# Side-chain swaps in an antibody Fv against a DUF2577 protein

The target is a DUF2577 domain-containing protein from Bacillota.

Target sequence: MADLVEALKQLSAETGAGLNPVIIATGVVVSVDPLKIQIDQKTTLLELMLRLTNAVKDHTTEVVIPPVVDSNGDYSSGTYTITIKNGLKIGESVFMIRDQGGQKYTVIDRT

Starting Fv, with each chain numbered sequentially: VH: QVQLVQSGPEVKKPGTSMKISCKASGFDFSKSSMQWVRQARGQRLEWIGWINKDGRFTNYAQKFQERVTITRDMSTSTAYMELSSLRSEDTAVYYCAALDSTYGLLLYWGQGTLVTVSS VL: DIQMTQSPSSLSASVGDRVTITCRASQSITDYLNWYQQKPGRAPKLLIYAAFNLQSGVPSRFSGSGSGTDFTLTISSLQPEDFATYYCQQNSEVPATFGQGTKLEIK

This is the structural model for those sequences.
Amino acid sequence: MADLVEALKQLSAETGAGLNPVIIATGVVVSVDPLKIQIDQKTTLLELMLRLTNAVKDHTTEVVIPPVVDSNGDYSSGTYTITIKNGLKIGESVFMIRDQGGQKYTVIDRT
Amino acid sequence: QVQLVQSGPEVKKPGTSMKISCKASGFDFSKSSMQWVRQARGQRLEWIGWINKDGRFTNYAQKFQERVTITRDMSTSTAYMELSSLRSEDTAVYYCAALDSTYGLLLYWGQGTLVTVSS
Amino acid sequence: DIQMTQSPSSLSASVGDRVTITCRASQSITDYLNWYQQKPGRAPKLLIYAAFNLQSGVPSRFSGSGSGTDFTLTISSLQPEDFATYYCQQNSEVPATFGQGTKLEIK
């Protein structure tokens, strides 16, 4: 009497496939502008399918430099904007998460 | 410290194949894409193709797409490039190179392998 | 494929001179441009990456500039060991094509 168990397995598999679950994926950068990431020998993700974290793109941030005294005795402190150069390069391997629904990939970081 | 050591020079007849090895040491081979470049005498450097760090992806320049195969062996830390249907125009020095993809800051090159294709 | 064109094809200069070599891409590559130095019988050596970043161990007399399609390598005060051929390479997309090279001869 394994018929119920097999039916439940089949229903679970069919339900999962229909929801397009979140999937971890890897790929390699083949173009950086426009961004293209190859995920297998036949499939290359185009820029419109991709969302980038700050770990894989150039971005700016603010830093606060605490007060220091220069050689003239003047105080120097402030908030400065810096650029973090995290942009992807061709040949780099990336780790990605495919969003539920299968339409977008979030590029998390290099592997 | 870091080395890419390529196999020795080859002399080949037209229509045959050649396969060059590139053995890595002094860095983590499993974290680096391996690429291949050639240079004919008096000519520019010509990008052939690469294989990504885990070996899942290869890309070749269109000119070589039908004739080149790039592979890697993690157990021996060695990359390979095979070029088939050799012609006299394939006479060149072939280089392997390792790209440090973490920040794109380092590129290690092999010493080069001269391949001569003549009748 | 992105075509890379260097200028001049060769030049002669004296020790102490400021030398400028240019590279033009057939389409925008943003700043994905590398410069290499190659001496006869040797593999290329990376000098500059991402258009203007000096590779570790490269003398500060070398500098790079440009973005988009037009790029420049400058040697501010030429030294005898700078005799070589210089190549640009785009790494914006595969295939990562090279320029034809600029041969620098020192008088």

Every structure and binding outcome here comes from computation, and none has been measured.

## 1. VH Ser33 and VL Ser92

With asparagine in place of VH Ser33 and isoleucine in place of VL Ser92, predicted affinity rises sharply over the starting Fv. In CDR-H1, serine only grazes target Gly91, whereas the longer asparagine hydrogen-bonds to its backbone. In CDR-L3, isoleucine keeps the main-chain hydrogen bond to target Val32 and adds packing against target Val32 and Asp33.

Either addition could explain the gain, which comes despite VH Lys53 losing its packing against target Ser93 and Thr111. This design becomes the template, the best so far, on which further swaps are made.

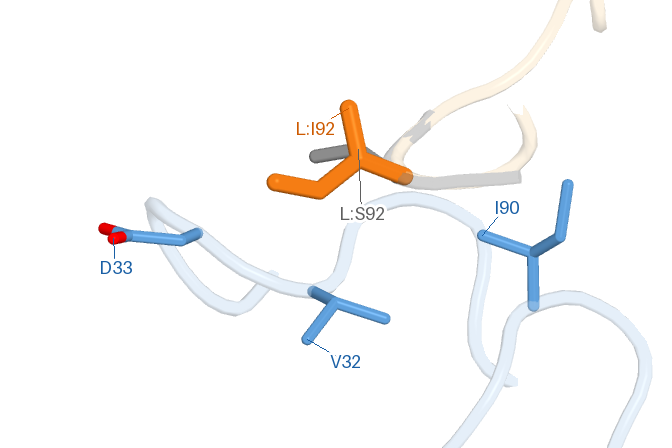
Isoleucine (orange) in place of VL Ser92 (gray), with target Val32, Asp33 and Ile90 in blue. Each close-up shows one of several predicted models, with close polar atoms joined by dashes; the text counts only contacts that most of the models share.

## 2. VH Asn33 and VH Phe57

Histidine in place of VH Asn33, together with tryptophan in place of VH Phe57, is predicted to impair binding severely. In the template, Asn33 bonds to target Gly91, and Phe57 of CDR-H2 lies across target Gly27, Val28, Gln38, Ile39 and Asp40. Both replacements are bulkier, so crowding is plausible, but the complex cannot be modelled reliably enough to tell. The template stays.

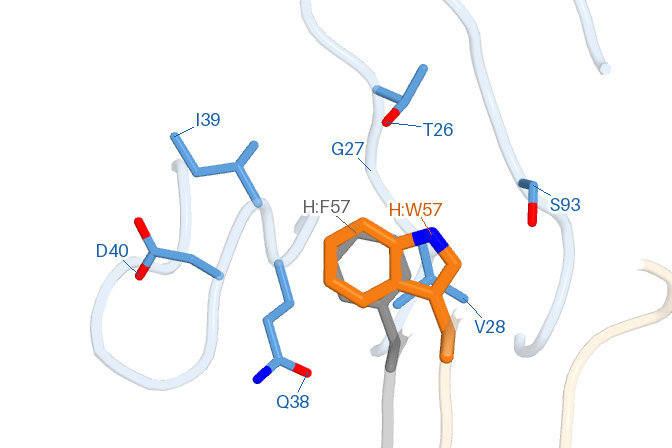
Tryptophan in place of VH Phe57, shown with target Gly27, Val28, Gln38, Ile39 and Asp40.

## 3. VH Asn52 and VL Val94

This design has lysine in place of VH Asn52 and alanine in place of VL Val94, and it scores far below the template. Asn52 hydrogen-bonds to target Ser93, while Val94 both rests against target Val30 and pairs with its backbone. A long, positive lysine may fit poorly, and alanine offers less hydrophobic surface. With no dependable model of the bound state, these remain guesses. Both swaps are dropped.

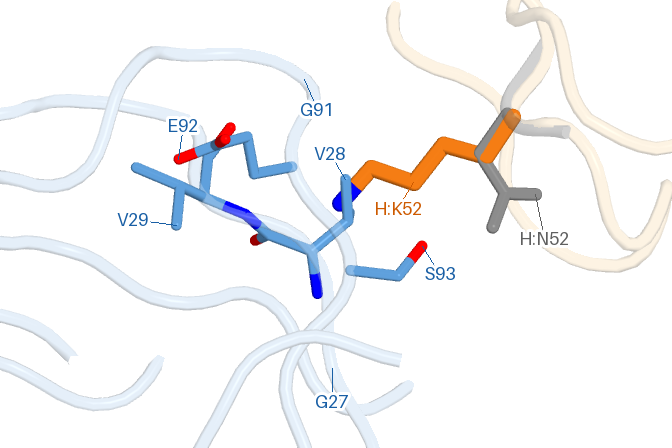
Lysine in place of VH Asn52, with the variant overlaid on the template's pose near target Val28, Gly91 and Ser93.

## 4. VH Phe57

Leucine in place of VH Phe57 is predicted to improve binding. It still covers target Gly27, Val28, Ile39 and Asp40, giving up only Gln38. Its neighbours meanwhile gain hydrogen bonds: VH Arg56 to the backbone of target Thr26 and Ile39, and the VH Thr58 main chain to target Gln38.

Because this swap comes alone, it earns the credit. A smaller hydrophobic side chain probably lets CDR-H2 settle closer to the target's strands, which would also fit the result with tryptophan. Leu57 joins the template.

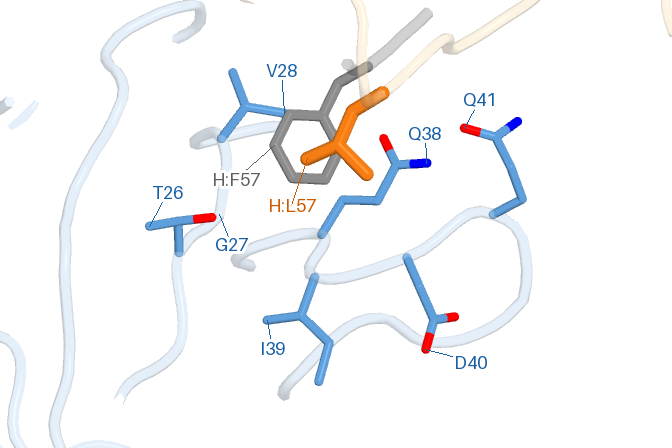
Leucine in place of VH Phe57, beside target Gly27, Val28, Gln38, Ile39 and Asp40.

## 5. VH Asn33 and VH Ser101

Serine in place of VH Asn33 and asparagine in place of VH Ser101 make the modelled interaction weaker. Restoring serine loses the hydrogen bond to target Gly91. At position 101 in CDR-H3, the old and new residues both just brush target Glu92. VH Trp50 gains packing against target Val28, Val29 and Val30, evidently without compensating.

The lost bond is the likelier cause, although the second swap prevents a clean test. The template keeps Asn33 and Ser101.

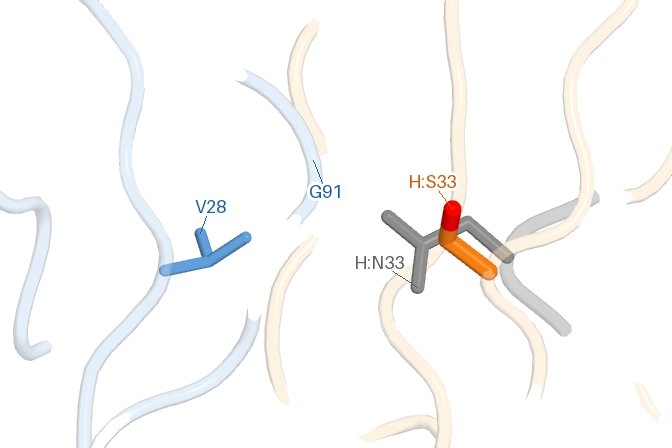
Serine in place of VH Asn33, near target Val28 and Gly91.

## 6. VH Tyr103

Tryptophan in place of VH Tyr103 leaves predicted affinity about level. Both aromatic residues make only glancing contact with target Lys89, so the larger ring seems to find no extra surface to bury. Tyrosine stays.

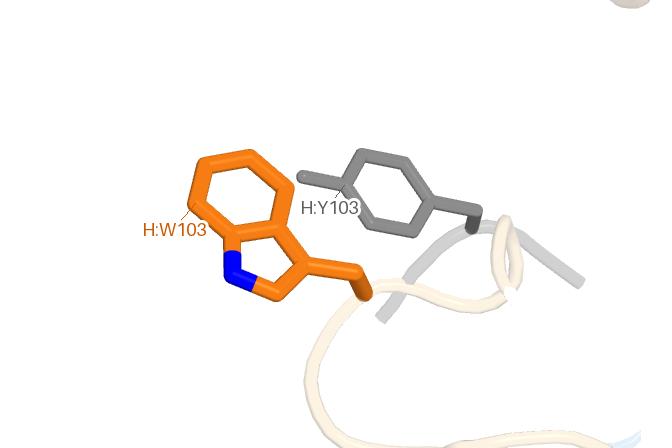
Tryptophan in place of VH Tyr103, with no target residue close enough to draw.

## 7. VH Asn52 and VH Ser101

With aspartate in place of VH Asn52 and alanine in place of VH Ser101, predicted affinity increases. In this template, Asn52 lightly touches target Val28 and Ser93, and aspartate retains only the touch on Ser93. Alanine loses serine's faint contact with target Glu92.

The swapped residues' own contacts therefore do not explain the gain. Elsewhere, VH Lys53 loses a hydrogen bond to the backbone of target Thr111, and VH Trp50 gains packing against target Val28, Val29 and Val30. That packing may help, but it also appears in design 5, which scores lower. Both swaps enter the template.

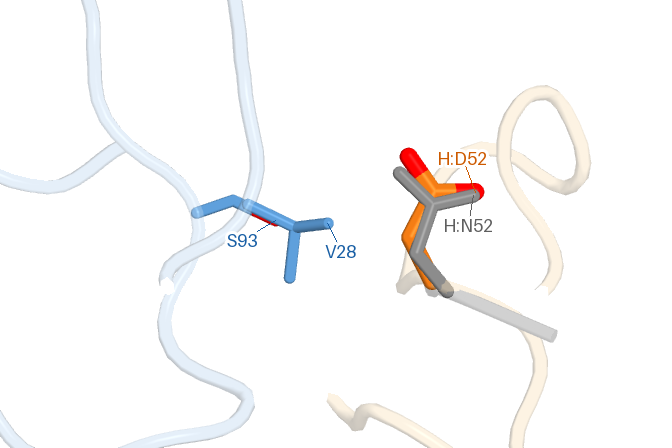
Aspartate in place of VH Asn52, near target Val28 and Ser93.

## 8. VH Thr58 and VL Ile92

Phenylalanine in place of VH Thr58 and tyrosine in place of VL Ile92 send predicted affinity down steeply. Thr58 hydrogen-bonds to target Gln38 and Gln41 through its main chain, and to Gln41 through its hydroxyl. Phenylalanine leans on Gln41 but keeps only the main-chain bond to it. Tyrosine preserves isoleucine's contacts with target Val32 and Asp33 and adds a bond to the Asp33 backbone.

Elsewhere, VH Asn33 gains a hydrogen bond to target Ser93, and VL Asp31 forms a salt bridge with target Lys85. However, packing is lost between VH Asn33 and target Gly91, and between VH Leu99 and target Glu92. The large rings may shift the Fv, showing that new contacts need not mean a better fit. Neither swap is kept.

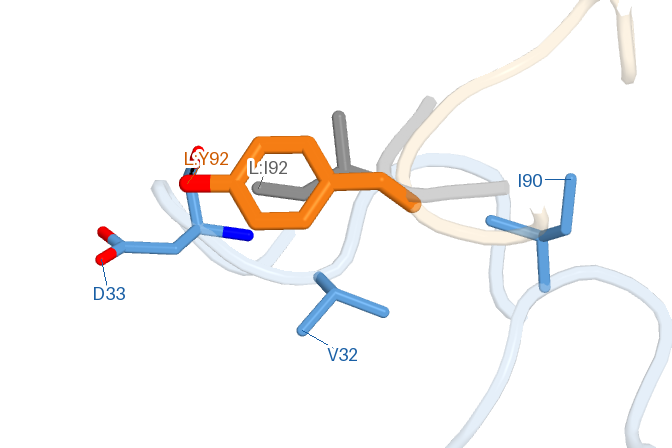
Tyrosine in place of VL Ile92, with target Val32, Asp33 and Ile90.

## 9. VH Tyr103 and VL Phe52

A design with arginine in place of VH Tyr103 and serine in place of VL Phe52 scores about the same as the template. Position 103 now hydrogen-bonds to target Lys89 through its main chain, which arginine does as readily as tyrosine. In CDR-L2, neither phenylalanine nor serine makes lasting contact with the target. The template is unchanged.

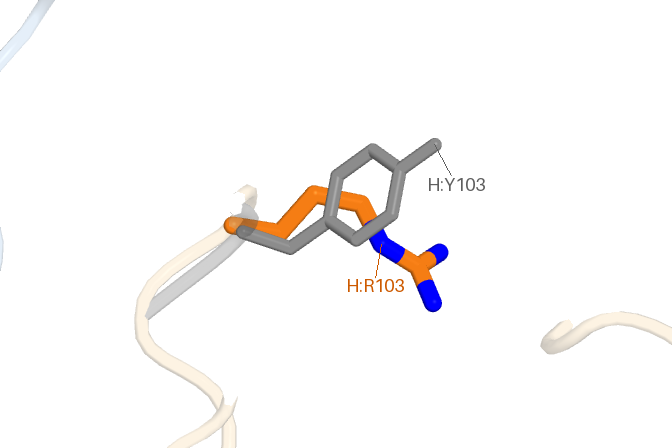
Arginine in place of VH Tyr103, with no target residue near enough to show.

## 10. VH Gly104 and VL Asn91

Serine in place of VH Gly104 and leucine in place of VL Asn91 have little effect on predicted binding. Glycine hardly reaches target Lys89 and Glu92, while serine presses against both and hydrogen-bonds to Glu92. Leucine meets target Ile90, as asparagine does.

Losses may offset the gains: VH Trp50, Leu99 and Leu105 stop packing against target Val30, Glu92 and Lys89, respectively. The swaps are not carried forward.

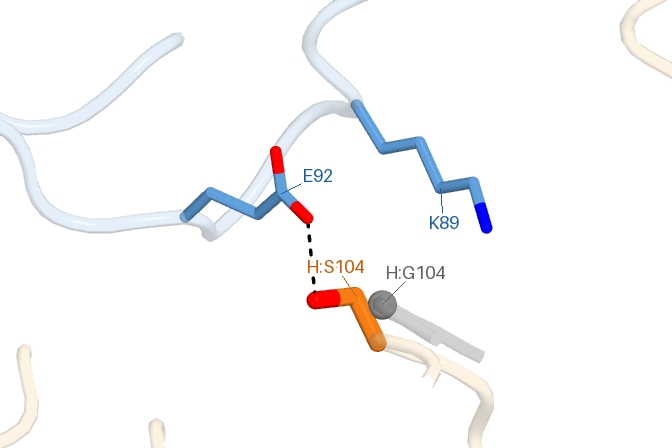
Serine in place of VH Gly104, next to target Lys89 and Glu92.

## 11. VL Tyr32 and VL Asn91

With asparagine in place of VL Tyr32 and arginine in place of VL Asn91, the modelled interaction holds roughly steady. Tyr32 of CDR-L1 lies against target Val32 and hydrogen-bonds to the backbone of target Leu88, but the shorter asparagine only skims Val32. Arginine maintains the contact with target Ile90.

VL Ile92 gains packing against target Val32, perhaps making up for the missing ring, while VH Trp50 loses its packing against target Val30. The template stands.

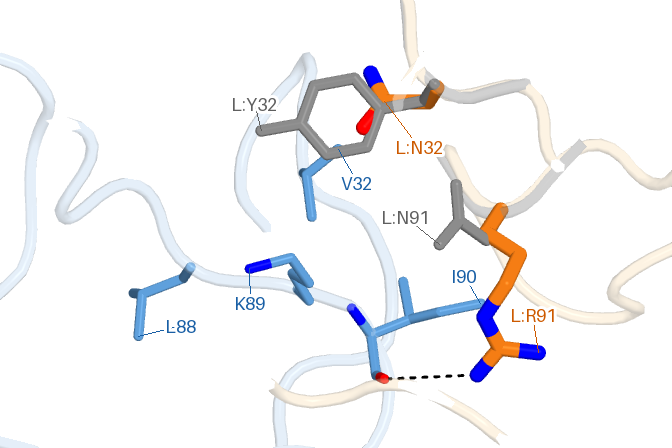
Asparagine in place of VL Tyr32 and arginine in place of VL Asn91, with target Val32, Leu88 and Ile90.

## 12. VH Thr102

Glutamate in place of VH Thr102 produces no clear change in predicted affinity. Neither residue engages the target consistently, so the added charge probably has no partner there. Threonine remains.

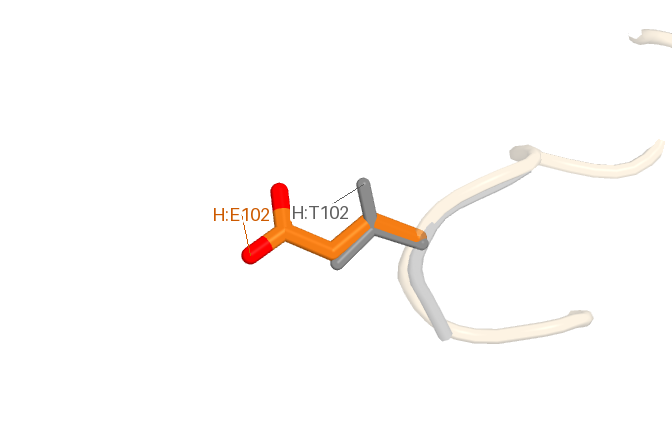
Glutamate in place of VH Thr102, with no target residue within drawing range.

## 13. VL Asn91

Threonine in place of VL Asn91 scores on a par with the template. Like asparagine, leucine and arginine, it sits against target Ile90, suggesting that this contact accepts varied chemistry. VL Ile92 gains packing against target Val32, while VH Trp50 loses target Val30 and VL Tyr32 loses its bond to target Leu88. Asparagine is retained.

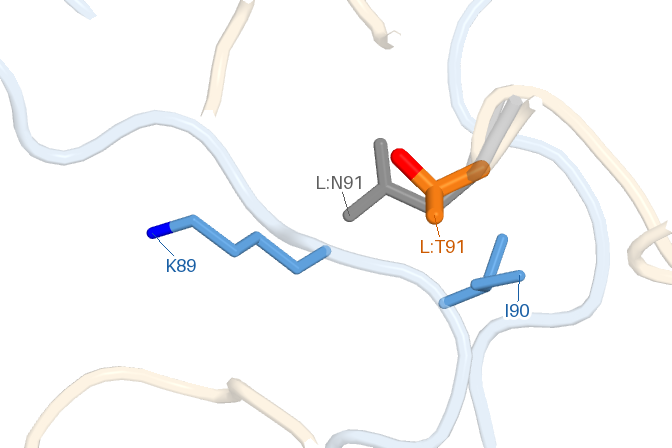
Threonine in place of VL Asn91, near target Lys89 and Ile90.

## 14. VL Tyr32 and VL Asn91

Predicted affinity is essentially unchanged with aspartate in place of VL Tyr32 and threonine in place of VL Asn91. Threonine again meets target Ile90. Aspartate lacks tyrosine's bond to target Leu88 and scarcely reaches target Val32, and VH Leu99 loses its packing against target Glu92.

Since threonine alone is neutral, the tyrosine ring appears dispensable despite its contacts. The template does not change.

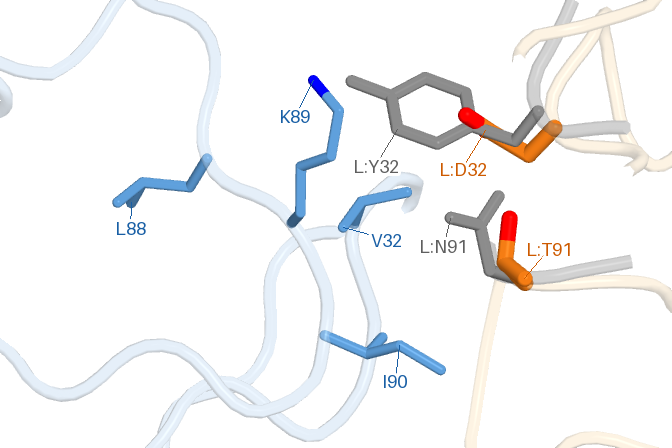
Aspartate in place of VL Tyr32 and threonine in place of VL Asn91, with target Val32, Leu88 and Ile90.

## 15. VH Thr58 and VH Leu105

With glutamate in place of VH Thr58 and phenylalanine in place of VH Leu105, predicted affinity falls a long way. In the template, Thr58 bonds to target Gln38 and Gln41, and Leu105 rests against target Lys89. No trustworthy bound structure emerges, so the new contacts are unknown. Both designs that replace Thr58 fare badly, hinting that its compact hydroxyl side chain matters, though each carries another swap. The template stays.

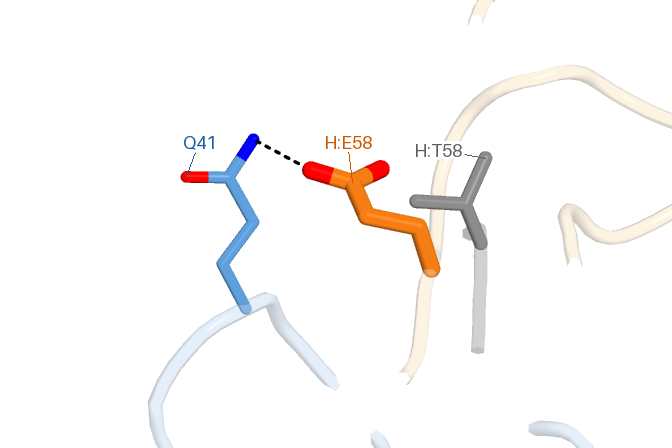
Glutamate in place of VH Thr58, near target Gln41.

## The resulting Fv

Design 7 is the best overall and scores far above the start, with a confidently modelled interface. It carries VH Asn33, Asp52, Leu57 and Ala101, along with VL Ile92.

Final sequence: VH: QVQLVQSGPEVKKPGTSMKISCKASGFDFSKSNMQWVRQARGQRLEWIGWIDKDGRLTNYAQKFQERVTITRDMSTSTAYMELSSLRSEDTAVYYCAALDATYGLLLYWGQGTLVTVSS VL: DIQMTQSPSSLSASVGDRVTITCRASQSITDYLNWYQQKPGRAPKLLIYAAFNLQSGVPSRFSGSGSGTDFTLTISSLQPEDFATYYCQQNIEVPATFGQGTKLEIK

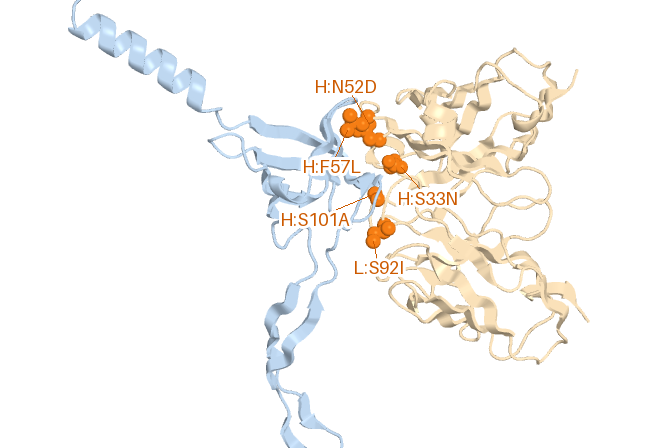
The final complex, with the target in pale blue, the Fv in pale orange and the side chains that differ from the start as orange spheres.

## What this target wants from a binder

The predictions favor hydrophobic cover of the target's strands, combined with hydrogen bonds to its backbone. VH Trp50, never varied, spans target Val28 to Val30, Ile90 and Gly91. Beside it, VH 57 does best with a medium-sized aliphatic residue, and leucine there is the only gain traced to a single swap. VH Arg56 and Thr58 supply hydrogen bonds to target Thr26, Gln38, Ile39 and Gln41, while VH Lys53 reaches target Ser93 and Thr111.

With less certainty, the predictions favor asparagine at VH 33 to reach target Gly91, and aspartate at VH 52 paired with alanine at VH 101. In CDR-L3, branched hydrophobic residues at VL 92 and 94 appear to suit the target stretch from Val30 to Asp33, where the main chains also bond. VL 32, 52 and 91 and VH 102 to 104 accept the swaps tried without predicted benefit.

Avoid extra bulk in the closely fitted parts of the interface. Every large predicted loss includes a bigger residue at VH 52, 57 or 58, although always alongside a second swap that may share the blame.